What a nanobody needs to hold a bacterial sigma-70 region 4 domain protein

The target is a bacterial RNA polymerase sigma-70 region 4 domain-containing protein, and its sequence is: MDWEAKWQKLTPAQRLWLEVFGLQGLPDLDQRKVLSIVDSLPAREARVVRLKYGFEGTSSTLKEIGKKLIRADTGEIGVSKEIARLELKKALHRLKHPRRRKEWEEAKL

The binder is a nanobody, with residues numbered straight along the chain, and it starts as: QVQLVESGGGSVQAGGSLRLSCAASGNTLSKYIVGWFRQAPGKEREGVAALAYGVDMTYYADSVKGRFTVSLDNAKNTVYLQMNSLKPEDTALYYCAARTVGDMDEVADVGGYAYWGQGTQVTVSA

Here is the predicted structure of the unmutated complex.
Amino acid sequence: MDWEAKWQKLTPAQRLWLEVFGLQGLPDLDQRKVLSIVDSLPAREARVVRLKYGFEGTSSTLKEIGKKLIRADTGEIGVSKEIARLELKKALHRLKHPRRRKEWEEAKL
Amino acid sequence: QVQLVESGGGSVQAGGSLRLSCAASGNTLSKYIVGWFRQAPGKEREGVAALAYGVDMTYYADSVKGRFTVSLDNAKNTVYLQMNSLKPEDTALYYCAARTVGDMDEVADVGGYAYWGQGTQVTVSA
Repeated sequence: MDWEAKWQKLTPAQRLWLEVFGLQGLPDLDQRKVLSIVDSLPAREARVVRLKYGFEGTSSTLKEIGKKLIRADTGEIGVSKEIARLELKKALHRLKHPRRRKEWEEAKL
Repeated sequence: QVQLVESGGGSVQAGGSLRLSCAASGNTLSKYIVGWFRQAPGKEREGVAALAYGVDMTYYADSVKGRFTVSLDNAKNTVYLQMNSLKPEDTALYYCAARTVGDMDEVADVGGYAYWGQGTQVTVSA
């Protein structure tokens, strides 16, 4: 299937699954349960995940996400794409942690 | 920790066909995104096709859509690029590359790929 067409047909939860667990299959997932797992993250990381994978509508690029984040050191709005990428990397690492494995299994339909 | 070896390059006349192969060792290709790239003399390396076999996703550059097909033989741990209706503009050194899942939005970006073959030459005469 065409890459862009397939990606657009995936649910936000399925997009996140691929980024957390890789190409180990693509289960049907309960969107509310997955979002509950996401919202157990620190608020900034949860927001980055929600924006990146389309939980709040259209998926955002890391550059677009960076424009919406508040700098921790100054309180000013706007961070670099690289800072947004680091936030996403931290979030994905936390989501992959074995302590969350049961919640992920229960999110499968 | 996957090693990639391309083969199947050669010379053909315009309108001809070739099938490139990318044999992998050290790990199974179905766990990776596998890309085909090409570099013509004096040009930058560009992505032409990619495959995420485990989730049935394929990418083709606009210049090759409908002419090229990427596939994987999981039993042989080998990815193929079937190249039909070849044009002189397809003349290039072709590379197989592999990456882990990451930024799925940029599957054709050279910078996302960690494992590379040595390349196989394709030459298409008018």

The structures and the binding effects described here are all computed, not measured, and any of them could be mistaken.

The first design carries V101I/V107I, both in the long CDR3 loop. In the starting nanobody, which is the first parent, V101 packs against the target's E19, G22 and L23, while V107 rests on the target's W3. The interface after V101I/V107I is plausibly much less stable, so the parent stays. The model can't place the altered complex with confidence, so no new contacts can be read. Isoleucine is only slightly bulkier than valine, yet the extra size may fit poorly at one or both positions.

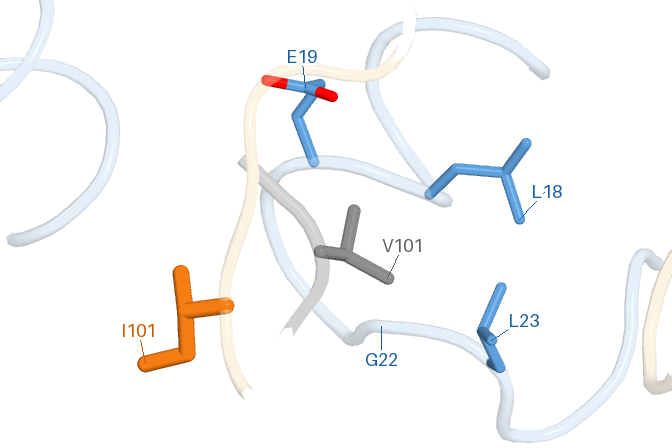
Close-up of V101I laid onto the parent's pose, with the old side chain in gray, the new one in orange, and target residues L18, E19, G22 and L23 in blue. Each close-up shows one of several predicted models, with close polar atoms joined by dashes; the description keeps to bonds found in a majority of the models.

Next comes V55A/T58D/G102N/D103S. In the parent, V55 in CDR2 packs on L23 and bonds to K6 through its backbone. T58, also in CDR2, pairs backbone to backbone with M1 and W3, and its side chain bonds to M1's backbone. In CDR3, G102 only grazes E19, and D103 forms a salt bridge with K52. In the predictions, V55A/T58D/G102N/D103S appears to compromise binding badly, and the parent is kept. The new pose is too uncertain to interpret. V55A trims a hydrophobic side chain that met L23, which may be part of the cost, but the four mutations can't be separated.

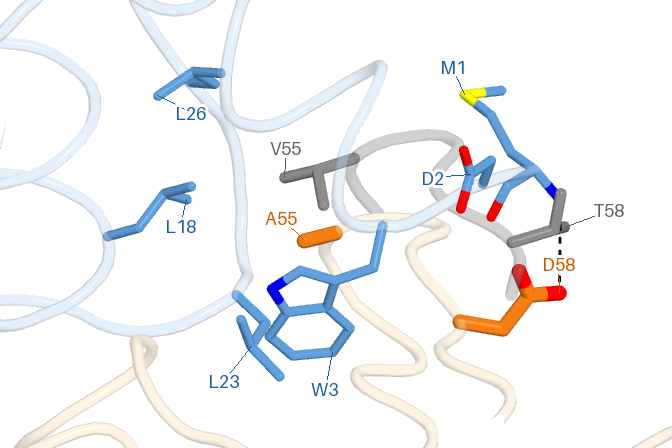
Close-up of T58D and V55A near target residues M1, D2, W3, L18, L23 and L26.

M57F/V101G pairs a CDR2 change with a CDR3 change. The parent's M57 lies against W3, K6 and W7 of the target, and V101 covers E19, G22 and L23. As a variant of the parent, M57F/V101G is predicted to be a weaker binder of the target, and it is not carried forward. Its pose isn't reliable enough to show what replaces those contacts. V101G removes a whole hydrophobic side chain, a plausible loss, though M57F may matter just as much.

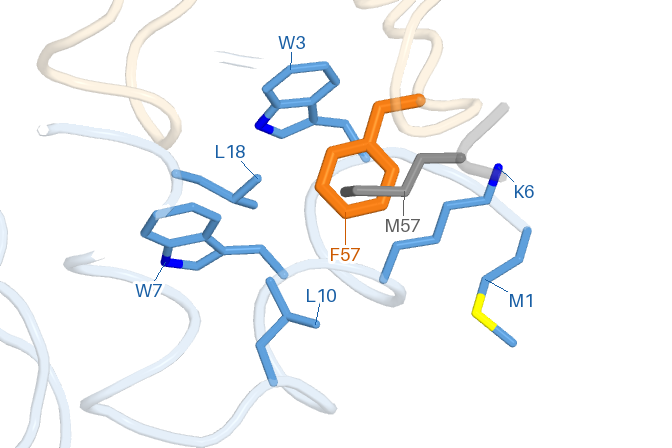
Close-up of M57F near target residues M1, W3, K6, W7, L10 and L18.

M104N is a single mutation in CDR3. The parent's M104 packs on W3, W7, L18 and E19, and its backbone bonds to W3. Predicted affinity after M104N stands below that of the parent, which remains in place. N104 keeps only its packing on W7. Nearby, the binder's D105 picks up packing on T61 and a side-chain hydrogen bond to the backbone of L62, but this doesn't seem to compensate. The likely reason is polarity: asparagine suits a largely hydrophobic patch less well than methionine does.

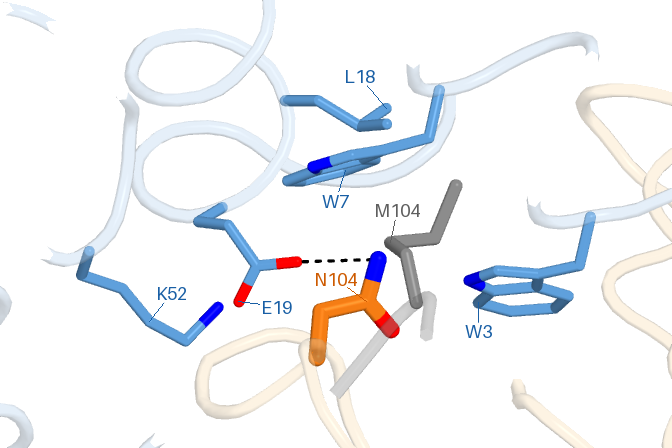
Close-up of M104N near target residues W3, W7, L18, E19 and K52.

D56W/D103H replaces two aspartates. D56, in CDR2, pairs backbone to backbone with M1, and D103, in CDR3, holds its salt bridge with K52. The interface after D56W/D103H is plausibly less stable, so the parent stays. The modelled pose is again too unsure for its contacts to be trusted. Tryptophan is far bulkier than aspartate and may crowd the space beside M1, but D103H could equally be responsible.

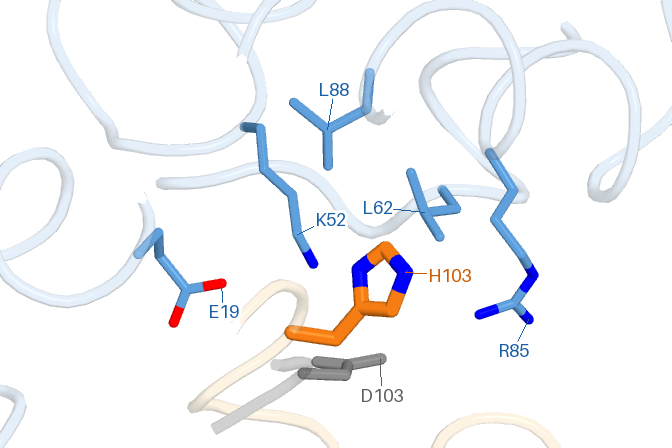
Close-up of D103H near target residues E19, K52, L62, R85 and L88.

E106I/V107P changes two neighbors in CDR3. E106 has no lasting contact with the target, while V107 packs on W3. In the predictions, E106I/V107P appears to boost binding, and this design becomes the new parent. P107 still packs on W3, and I106 still touches nothing steadily. Elsewhere, the side chain of D56 gains a hydrogen bond to M1's backbone, while D103 loses its salt bridge with K52. These contacts don't clearly explain the gain, and the two mutations can't be told apart.

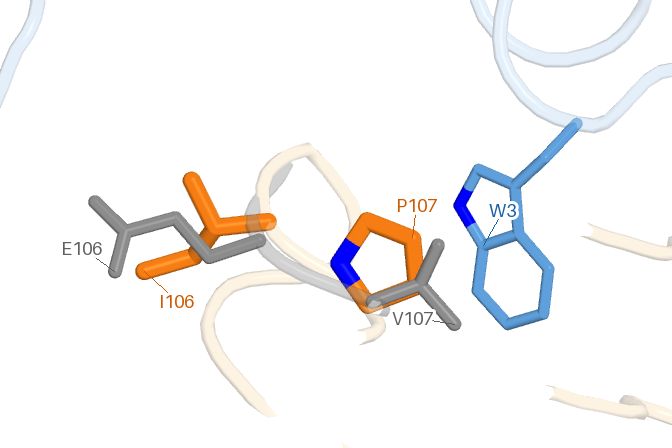
Close-up of E106I and V107P near target residue W3.

V101W returns to the position in CDR3 where valine now packs on L18, E19, G22 and L23. As a variant of the parent, V101W is predicted to be a stronger binder of the target, and it takes over as parent. W101 keeps all of those neighbors, reaches W3 and W7 as well, and forms a hydrogen bond with E19. M57 also gains packing on L10. There are losses too: the backbones of D103 and M104 give up hydrogen bonds to E19 and W3, and M104 no longer packs on W7. A large aromatic side chain probably makes up for this by covering more of the hydrophobic surface.

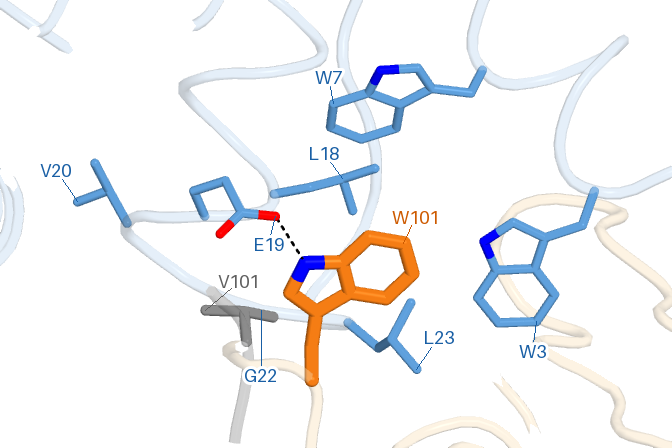
Close-up of V101W near target residues W3, W7, L18, E19, V20, G22 and L23.

K31R/L51I makes two modest swaps. K31, in CDR1, only brushes L23, and L51, at the edge of CDR2, only brushes W3. Predicted affinity after K31R/L51I stands about level with that of the parent, which is kept. R31 lightly touches L23 and Q24, I51 stays near W3, and A52 loses its packing on L23. The small effect makes sense, since one swap preserves the positive charge and the other a hydrophobic side chain of similar size.

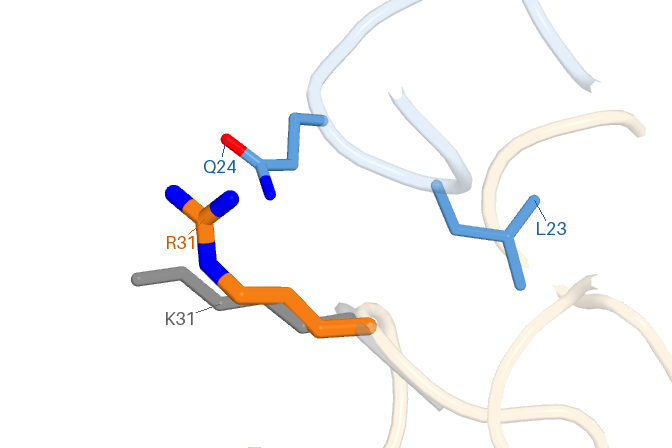
Close-up of K31R near target residues L23 and Q24.

D56P/Y59S/W101M/P107L touches four contact positions at once. D56 bonds to M1 through both its backbone and its side chain. Y59, also in CDR2, packs on W3, as does P107. W101 spans W3, W7, L18, E19, G22 and L23, with a hydrogen bond to E19. The interface after D56P/Y59S/W101M/P107L is plausibly far less stable, and the parent is retained. No dependable pose comes out of the model. Two aromatic side chains disappear together, which may account for part of the drop, but no single mutation can be blamed.

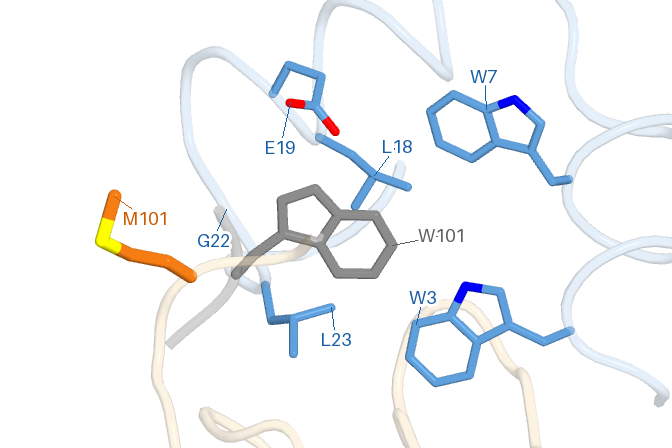
Close-up of W101M laid onto the parent's pose near target residues W3, W7, L18, E19, G22 and L23.

K31R/L51I/D103M/A108T brings back the earlier pair and adds two CDR3 mutations. D103 now makes a salt bridge with R85, and A108 has no steady contact. In the predictions, the combination appears to boost binding, so all four mutations enter the new parent. M103 gives up the salt bridge but packs on R85, L88 and K89. T108 remains without a steady contact, while A52 loses L23 and M57 loses L10. Since K31R/L51I looked neutral without the other two, D103M is the likelier source of the gain, perhaps because methionine offers L88 a hydrophobic partner. A108T isn't ruled out.

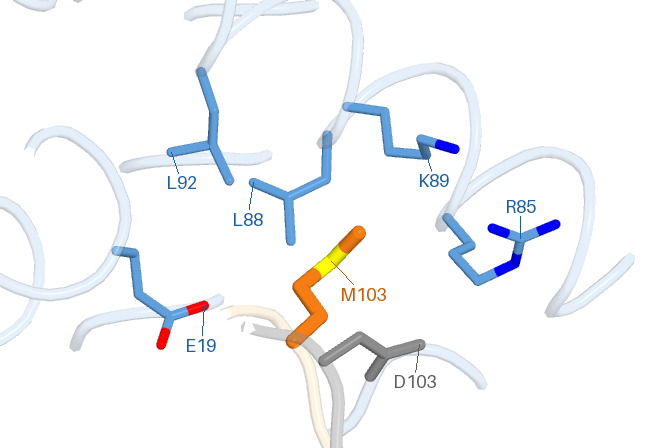
Close-up of D103M near target residues E19, R85, L88, K89 and L92.

Y59F removes just the hydroxyl from a CDR2 tyrosine that packs on W3. As a variant of the parent, Y59F is predicted to be about as effective a binder of the target, and the parent is unchanged. F59 packs on W3 just as the tyrosine did. The aromatic ring probably does the work here, with little need for the hydroxyl.

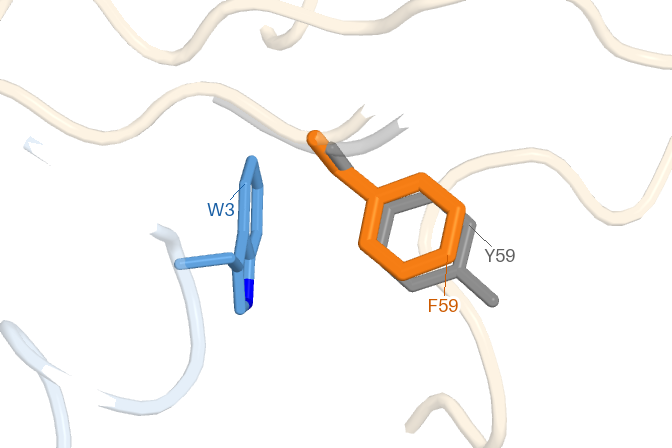
Close-up of Y59F near target residue W3.

I33M swaps one hydrophobic residue for another in CDR1, where I33 packs on W3. Predicted affinity after I33M stands far below that of the parent, so isoleucine stays. M33 still packs on W3, and no other contact change stands out. The contacts therefore don't explain the size of the drop.

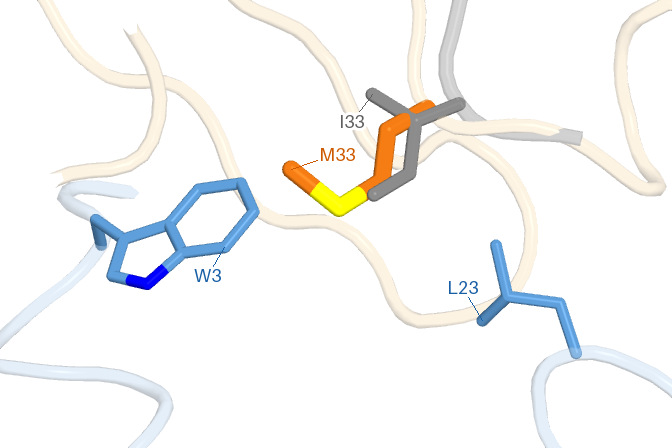
Close-up of I33M near target residues W3 and L23.

W101P/M104F/P107V/G111S rewrites much of CDR3. W101 covers its broad patch from W3 to L23 and bonds to E19, M104 and P107 both pack on W3, and G111 has no steady contact. The interface after W101P/M104F/P107V/G111S is plausibly much less stable, and the parent is kept. The new arrangement can't be modelled with confidence. Replacing tryptophan with the much smaller proline probably gives up a good deal of hydrophobic cover, though the other three mutations may contribute.

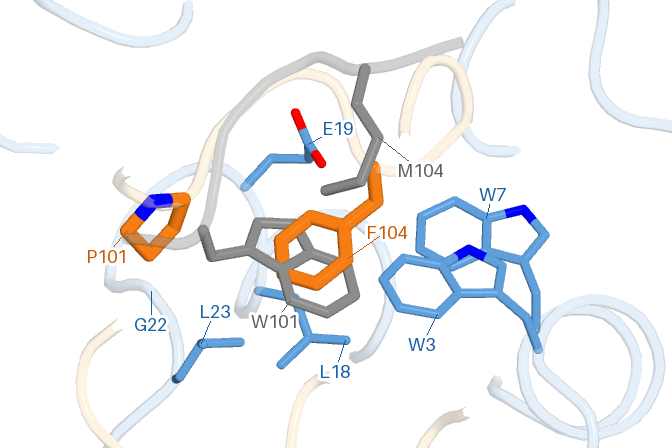
Close-up of W101P and M104F near target residues W3, W7, L18, E19, G22 and L23.

G102I puts a branched side chain between W101 and M103, where glycine only grazes E19. In the predictions, G102I appears to compromise binding severely, and glycine is retained. I102 makes no lasting contact, and its neighbor M103 loses its packing on R85 and L88. The added bulk may well push M103 out of place.

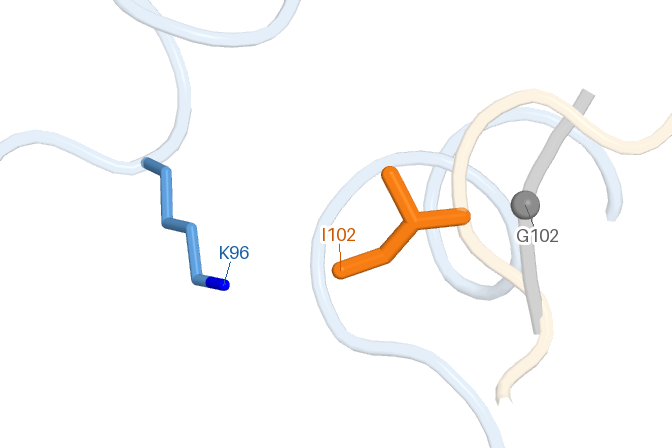
Close-up of G102I near target residue K96.

R31K/D105Y combines a CDR1 change with one in CDR3. R31 lightly touches L23, and D105 sits lightly against K81. As a variant of the parent, R31K/D105Y is predicted to be a far weaker binder of the target, so neither mutation is carried forward. K31 touches L23 much as arginine did. Y105 sits near W3 and E4 instead, while M103 loses K89 and M104 loses W3. D105Y is the likelier culprit, since it removes a negative charge near the positive K81, but the pair was not split.

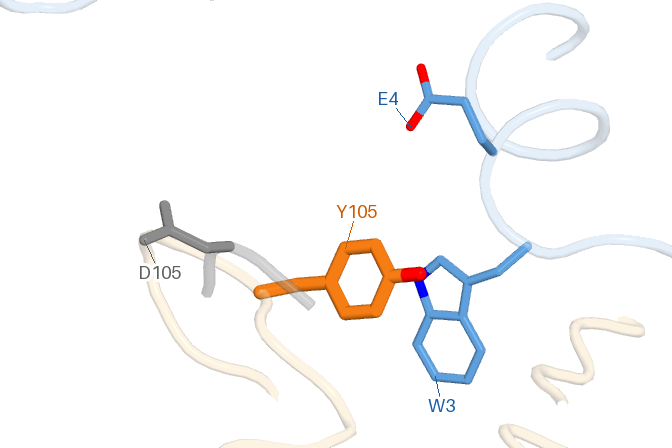
Close-up of D105Y, with the old binder laid onto the new pose, near target residues W3 and E4.

A52M/D56Y/T58E/M103F alters three CDR2 positions and one in CDR3. A52 packs on W3, D56 bonds to M1 through backbone and side chain, T58 bonds to M1 and W3, and M103 packs on R85, L88 and K89. Predicted affinity after A52M/D56Y/T58E/M103F stands far below that of the parent, which holds its place. The pose is too doubtful to read. A52M and D56Y both add bulk close to the target, a possible cause, but the four effects are tangled together.

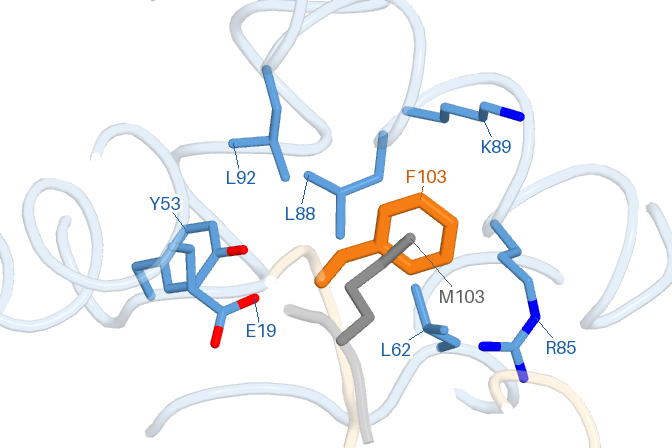
Close-up of M103F near target residues E19, Y53, L62, R85, L88, K89 and L92.

M57L is a single mutation in CDR2, where M57 packs on W3, K6 and W7. The interface after M57L is plausibly far less stable, and methionine stays. The model gives no trustworthy placement for L57. Leucine is also hydrophobic but shorter, so it may not reach the same neighbors.

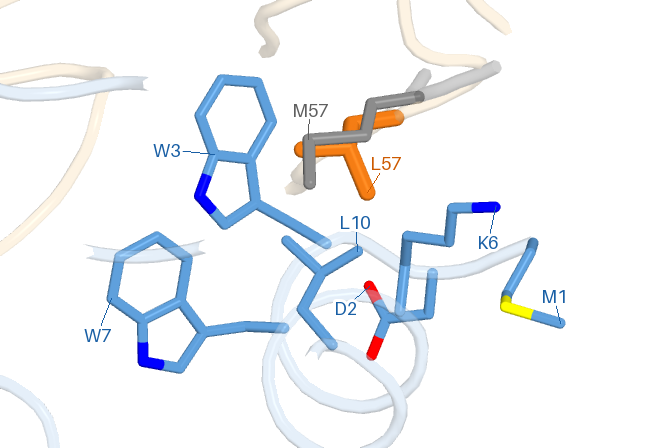
Close-up of M57L near target residues M1, D2, W3, K6, W7 and L10.

The best design overall is therefore the parent that emerged with K31R/L51I/D103M/A108T, which also carries V101W and E106I/V107P. It is predicted to bind far better than the starting nanobody: QVQLVESGGGSVQAGGSLRLSCAASGNTLSRYIVGWFRQAPGKEREGVAAIAYGVDMTYYADSVKGRFTVSLDNAKNTVYLQMNSLKPEDTALYYCAARTWGMMDIPTDVGGYAYWGQGTQVTVSA

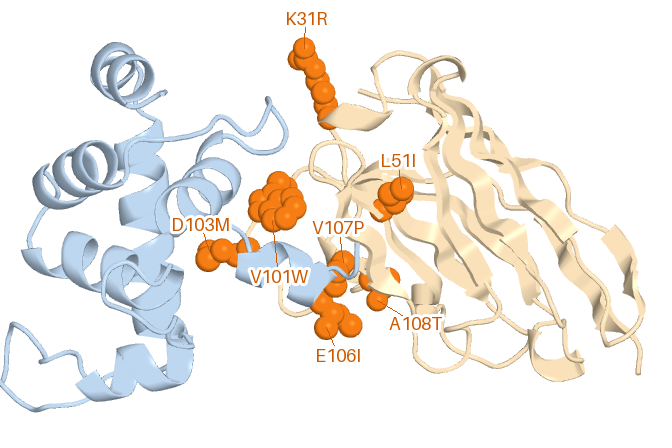
The whole final complex, with the target in pale blue, the binder in pale orange, and the side chains that differ from the start as orange spheres.

Taken together, the predictions favor a binder that wraps hydrophobic side chains around the target's W3 and extends them toward W7, L18 and L23. Position 101 carries much of this and favors a large aromatic: tryptophan helps on its own, while every design with a smaller replacement there fares worse, always alongside other mutations. Position 59 wants an aromatic ring, with or without the hydroxyl. Positions 33 and 57 favor the isoleucine and methionine they already have, since even close hydrophobic substitutes cost a great deal. Position 104 favors methionine over polar asparagine.

Near R85, L88 and K89, methionine at 103 looks favorable, though its gain came in company. Proline at 107 comes with the same caution. At 102, glycine is the safe choice, as bulk there appears costly. D56 and T58 are best left alone, because they bond to the target's exposed end at M1 and every combination that changed them did worse. Keeping D105 near K81 also looks wise, though that evidence comes from a pair.